The target was an acyltransferase from Haloferacales.

Target sequence: MGIIGPASILHVEGNFSIGDSYVNSHARILCGDEITIGDDVAIAWNVEILDDDRHEISIGGTTSEQTAPITIEDDVWIGHDVSIHKGVTIHEGSVVASDSVVTSDVPSNTLAAGTPAEVIRENVSWGGSE

Starting binder sequence: GRSVNINVDEDNNLYIEAYPDDEEEGIELLKQIFGAKDIEELKRKLEEYAKKYGKVYLKIVKRRRR

The two are predicted to dock like this:
């Protein structure tokens, strides 16, 4: 299991897995259904990953469509202050710019940014400078 | 329902708290999170994981039935 940084919270009610990856400080990962994080993923500080579409955590009471799985594939870099919404897949080798809100899938080897995040650069190779 | 919280405080102390319906379920959730196939591997992985932190606290709290 990867390192979870200071002042971070991982709350698991569903199926959670994380490979050899790093989660920096002040992260919030709340897994109601399924969150999968691969290997060599770097998650900067103050990132929020929620597979639940309620705006606050802890309120249940409706049908099964309140959650959807989140997958972060290998070799992904997520900038600080990013929010990742339910049902999103962030594909291998991609980069999410700081302060982005990810509501749709991010294709492999792309840079996504914005609120909501959109692809702004293709053919990105994570491992160099951003 | 059942849950696991993993919190790290500002002094790099690790808190692992499981809230299962029974002890077996708590162990299963921890095995999944730490990627262990059995209890012996879970224990080994927790020991290795704990070395990355200051103090480590593990608590399993059986939930009351609803």
């Amino acid at each position: 299991m990867g390192i979870i940084g200071p002042a971070s919270i991982l709350h698991v009610e569903g199926n959670f897995s994380i490979g050899d990856s790093y989660v920096n400080s002040h992260a919030r990962i709340l897994c109601g259904d399924e969150i999968t994080i691969g290997d060599d993923v770097a998650i900067a500080w103050n990132v929020e990953i929620l597979d639940d579409d309620r705006h606050e955590i802890s309120i249940g009471g409706t049908t099964s469509e309140q959650t959807a799985p989140i997958t972060i594939e290998d070799d992904v870099w997520i900038g600080h202050d990013v929010s990742i919404h339910k049902g999103v897949t962030i594909h291998e080798g991609s980069v999410v710019a700081s302060d982005s809100v990810v509501t749709s899938d991010v294709p492999s080897n792309t840079l996504a940014a914005g609120t909501p995040a959109e692809v702004i650069r293709e053919n990105v190779s994570w491992g160099g400078s951003e | 329902g059942r849950s696991v919280n993993i919190n790290v405080d500002e002094d790099n102390n690790l808190y692992i708290e499981a809230y299962p319906d029974d002890e077996e379920e708590g162990i299963e959730l921890l095995k999944q999170i730490f990627g262990a196939k059995d209890i012996e591997e879970l224990k080994r992985k927790l020991e290795e994981y704990a070395k990355k932190y200051g103090k480590v606290y593990l608590k399993i709290v059986k939930r009351r039935r609803r």

All structures and binding outcomes here were computed, and none was measured.

Versus the parent sequence, the binder variant V4→S + I33→V was predicted to bind more weakly. The substitutions made a first-strand position polar and shortened a side chain in the first helix. Neither binder could be placed reliably on the target, so no contact explained the decline.

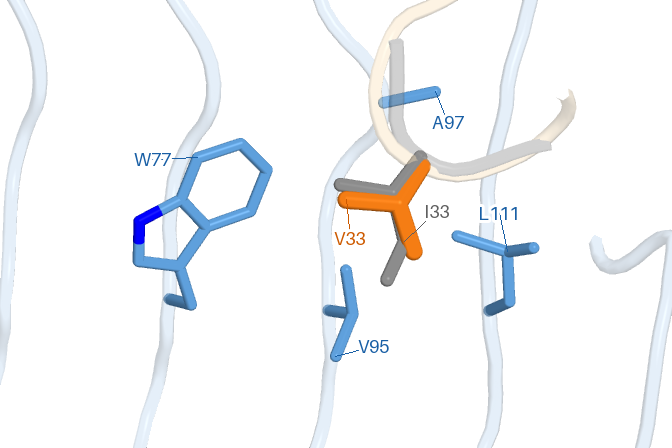
I33→V near target W77, V95, A97 and L111, with the old binder overlaid on the new pose, the old side chain gray, the new one orange and target residues blue. In every panel, a dashed line is a polar contact in that particular model; the text goes by what most predictions agree on, which may be fewer bonds.

For R2→V + L29→I + I33→E, the prediction was a setback. A loop lost a positive charge, while the first helix gained a β-branched residue at 29 and a negative charge at 33. The binding arrangement remained uncertain.

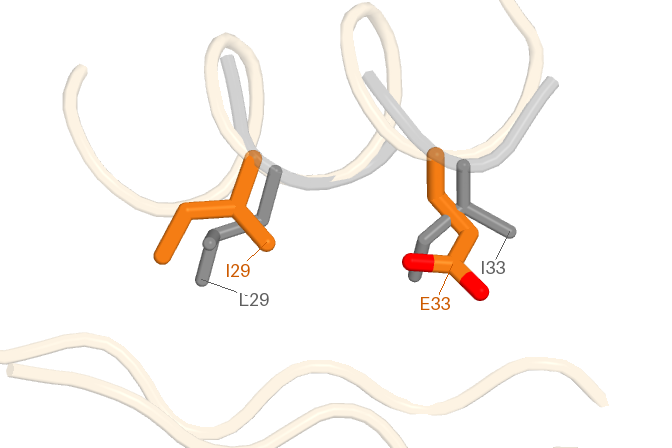
I33→E + L29→I, with the old binder overlaid on the new pose and no target residue near enough to draw.

With N5→D + I33→V, computed binding stayed about level. An acid replaced an amide in the first strand and the helix lost a methyl group, but no dependable interface emerged. The parent sequence was kept.

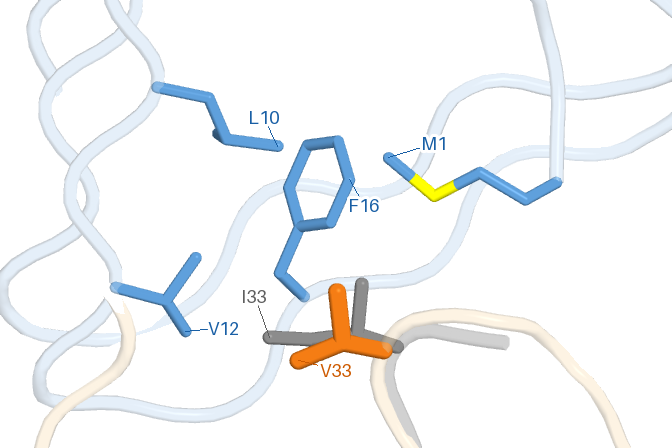
I33→V with target M1, L10, V12 and F16.

I6→L + D9→F was predicted to be worse. The first strand lost a β-branched residue and traded a charge for an aromatic ring. The added hydrophobic surface produced no well-defined complex.

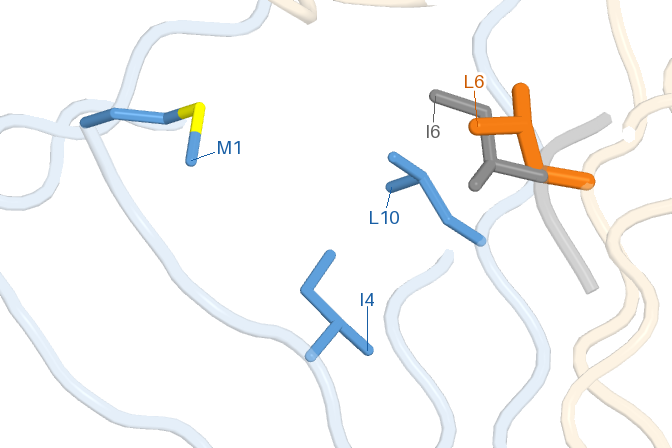
I6→L with target M1, I4 and L10.

The I33→R + Y53→W change hurt predicted binding. It put a positive charge in the first helix and a larger ring in a loop. Placement was again too uncertain to suggest a cause, and the starting binder remained the parent sequence.

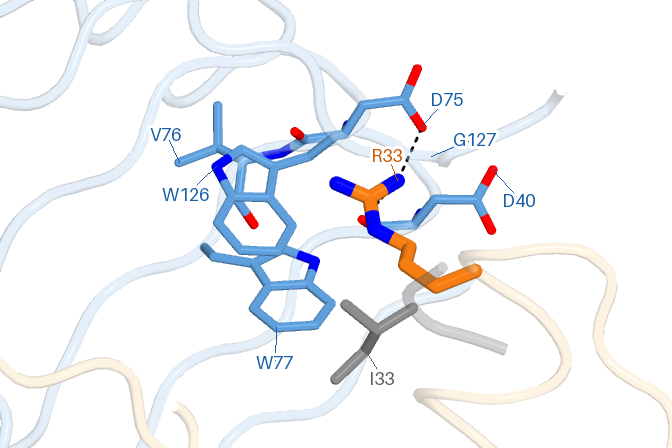
I33→R near target D40, D75, V76, W77 and W126, with the old binder overlaid on the new pose.

The I6→V + N7→I + K52→H substitutions greatly enhanced predicted affinity, and a defined interface appeared. In the binder's first strand, V6 hydrogen-bonded backbone to backbone with target L10 and rested against it, while I7 met target I9. Binder H52, in the second helix, touched target I3. Valine and isoleucine favor extended backbones and plausibly suited pairing with this hydrophobic target strand, although no substitution was tested alone. This design became the parent sequence.

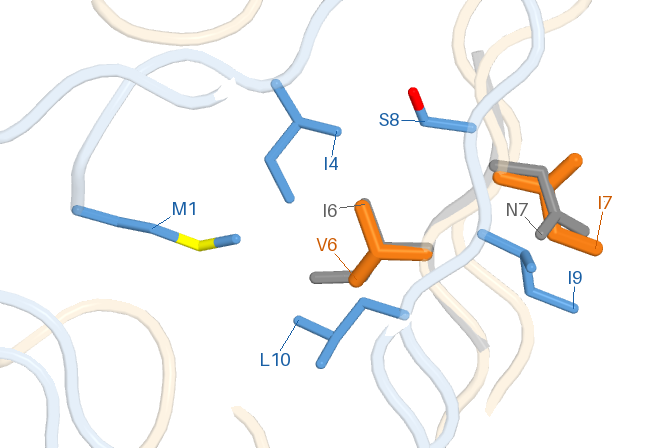
I6→V + N7→I with target M1, I4, S8, I9 and L10.

Against that parent, N5→D + L58→P was the stronger predicted binder and was carried forward. Binder D5 kept the asparagine's hydrogen bond to target H11, perhaps as a better acceptor, while position 58 in the third strand made no lasting target contact before or after. Binder E48 and H52 gained contact with target M1 as binder I33 lost it. Binder Q32 gave up its packing against target N15 and its hydrogen bond to the target F16 backbone. The gain could not be traced to any one of these shifts.

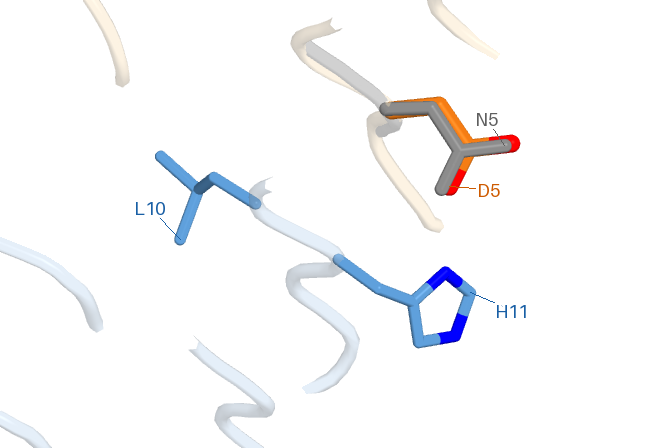
N5→D with target L10 and H11.

I33→V + V56→L amounted to a computed setback and was discarded. Binder I33 had reached target V12 and F16, whereas the shorter valine reached only V12. Position 56, in the third strand, engaged the target in neither form. Either the reduced packing or a change within the binder might have been responsible.

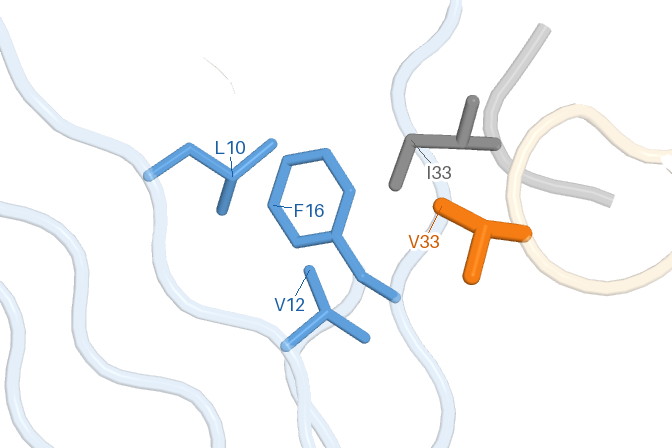
I33→V with target L10, V12 and F16.

With V4→Y + D9→N + E48→N, predicted binding fell sharply, and the parent sequence stood. Binder positions 4 and 9 kept their backbone hydrogen bonds to target V12 and A7. Binder Y4 added packing against target V12, as did binder N12 against target P6. However, binder I33 lost target V12 and F16, and binder positions 48 and 49 lost target M1. The bulky tyrosine may have displaced the first helix, and the shorter N48 may have loosened the second helix's hold.

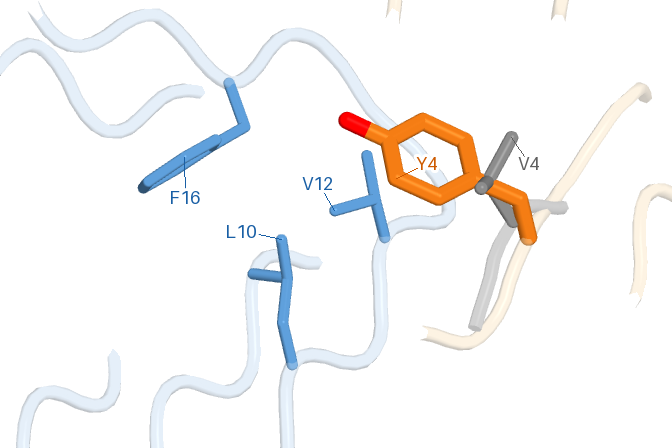
V4→Y with target L10, V12 and F16.

P20→A + I33→V + V56→L made no clear difference to the prediction and was not adopted. Binder V33 again retained target V12 but lost F16. Since I33→V + V56→L alone had fared worse, P20→A apparently compensated. Position 20 had no persistent target contact, so alanine may have acted through the binder's second strand, where it restored a backbone NH.

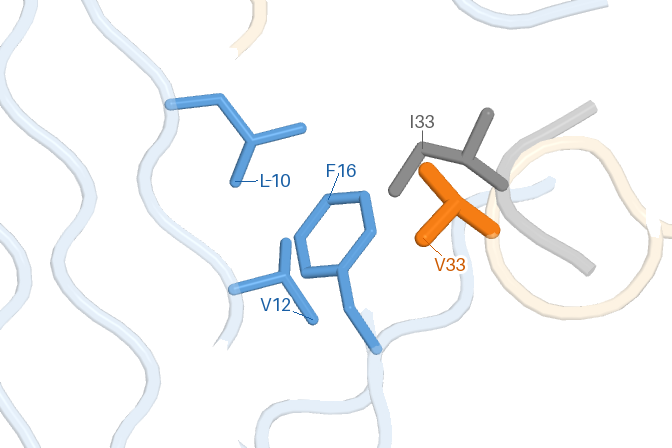
I33→V beside target L10, V12 and F16.

The D9→G + N12→M + H52→V change was roughly neutral for modelled binding and was also set aside. Binder G9 preserved the backbone hydrogen bond to target A7, which required no side chain. In the second strand, binder M12 settled against target P6, which asparagine had only grazed. Binder V52 kept target I3, but both it and E48 lost target M1. Gains and losses may have cancelled.

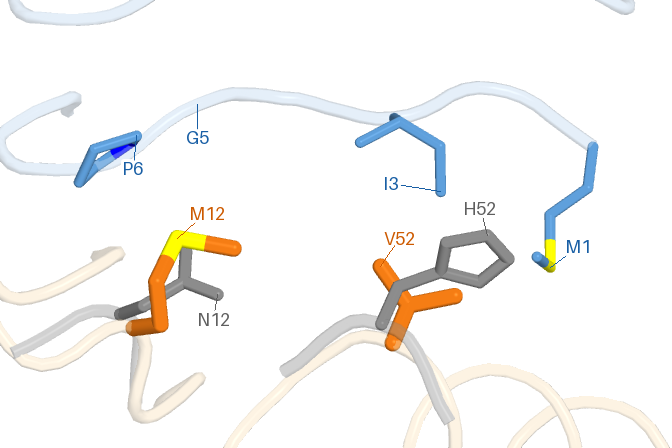
H52→V + N12→M with target M1, I3, G5 and P6.

The L14→M + P20→A + I33→V substitutions enhanced predicted affinity, giving a new parent sequence. The contacts did not explain this: second-strand positions 14 and 20 had no stable target partner before or after, and V33 kept target V12 while losing F16. An effect on the binder's own fold was possible, consistent with the earlier compensation by P20→A.

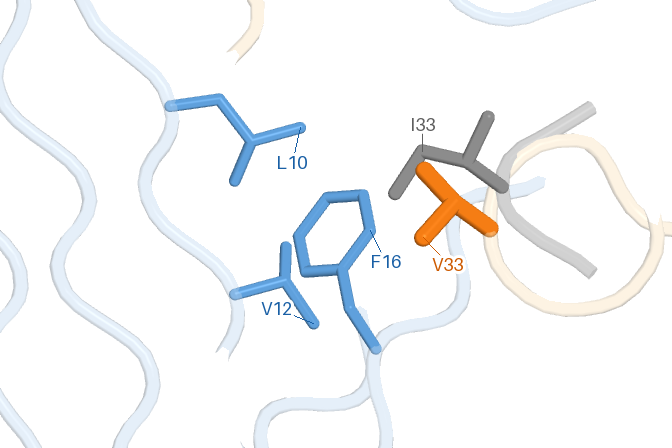
I33→V alongside target L10, V12 and F16.

Versus this parent sequence, V6→Y + I7→F + H52→I was predicted to be a far weaker binder and was dropped. The replaced residues had contacted target L10, I9 and I3, respectively, and the variant no longer had a reliable position on the target. Adjacent aromatic rings may have been too bulky for the strand pairing, though a contribution from I52 could not be excluded.

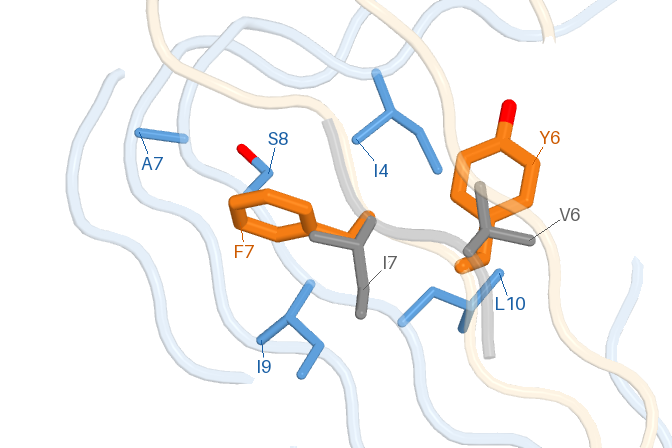
V6→Y + I7→F with target I4, A7, S8, I9 and L10.

For V6→I + E17→I + V56→M, the computed result was a setback, leaving the parent sequence in place. Binder I6 retained both the backbone hydrogen bond and the packing with target L10, while positions 17 and 56, in the second and third strands, still lacked consistent target contacts. The interface offered no evident cause.

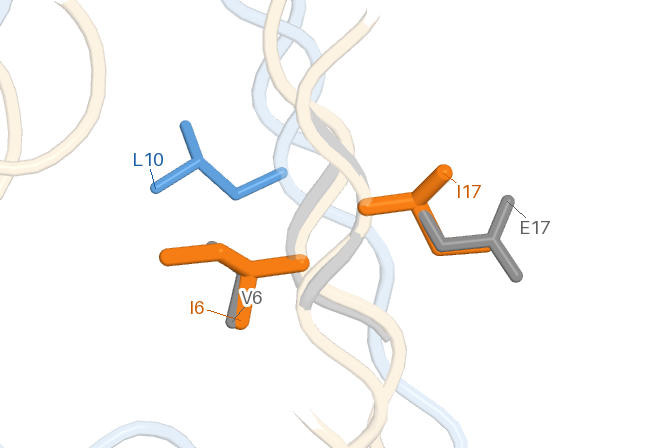
V6→I + E17→I with target L10.

When I7→V + V8→I + Y49→T was introduced, expected binding went down, and the design was rejected. Binder I8 behaved like valine, lying against target I4, G5 and P6 and pairing with the backbone of target A7 and S8. Binder V7, however, lost target I9 and only brushed S8. In the second helix, T49 lost the tyrosine's packing with target M1 and its hydrogen bond to the target G2 backbone. These losses probably outweighed a new contact between binder F34 and target M1.

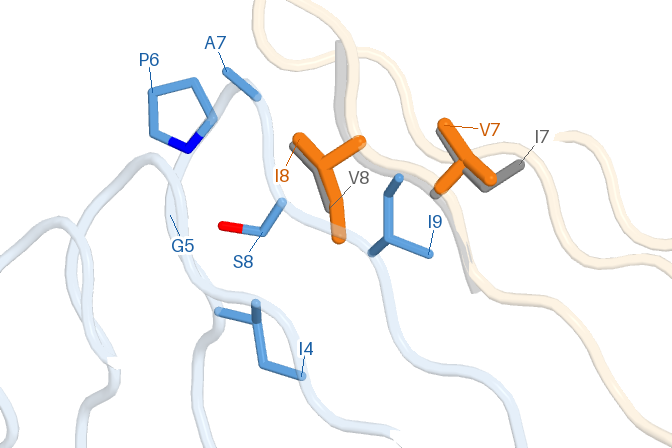
V8→I + I7→V with target I4, G5, P6, A7, S8 and I9.

Y49→F + Y53→S was predicted to be much worse and was not kept. Binder F49 still lay against target M1 but, lacking a hydroxyl, lost the hydrogen bond to the target G2 backbone. In the loop, binder S53 lost both the packing and the hydrogen bond that tyrosine had made with target I4. Tyrosine seemed to suit this segment by covering nonpolar side chains while reaching the backbone, although the two effects were not separated.

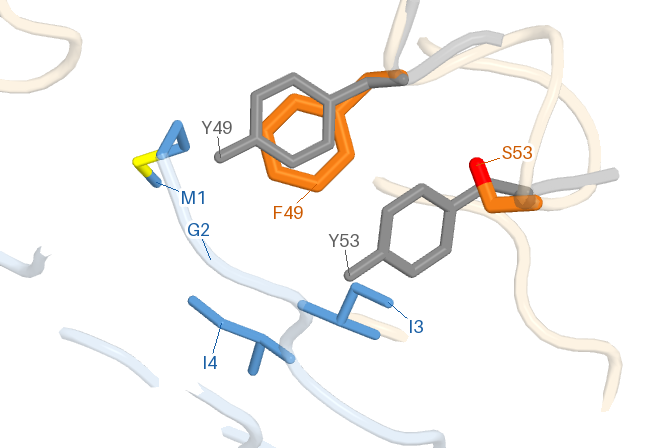
Y49→F + Y53→S with target M1, G2, I3 and I4.

The best design overall carried N5→D + I6→V + N7→I + L14→M + P20→A + I33→V + K52→H + L58→P. It was predicted to bind far better than the starting binder, with a confidently modelled interface.

Final binder sequence: GRSVDVIVDEDNNMYIEAYADDEEEGIELLKQVFGAKDIEELKRKLEEYAKHYGKVYPKIVKRRRR

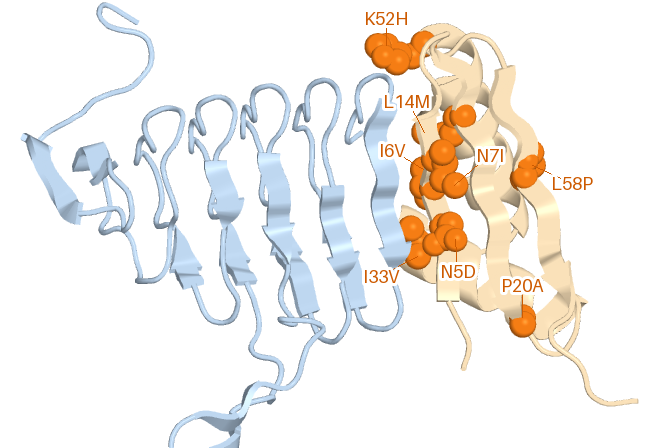
The final complex, with the target pale blue, the binder pale orange and side chains that differ from the start as orange spheres.

The predictions favored a binder whose first strand paired with target residues A7 to V12 through the backbones of binder V4, V6, V8 and D9. Compact, β-branched hydrophobic side chains suited this strand: V6 against target L10, I7 against target I9, and V8 against target I4, G5 and P6. Binder D5 supplied a hydrogen-bonding partner for target H11, whereas position 9 kept its backbone bond with different side chains.

At the target's N-terminal loop, the predictions favored tyrosines at binder positions 49 and 53, which packed against target M1 and I4 and hydrogen-bonded to the backbone of target G2 and I4. Binder E48 and H52 added contacts with target M1 and I3. At the other end, binder Q32 hydrogen-bonded to target N15, and a modest hydrophobic residue at binder position 33 covered target V12. The changes to avoid, each seen only in combination with others, were aromatic residues at binder positions 4, 6 and 7, a shorter side chain at 7, and loss of the tyrosines at 49 and 53.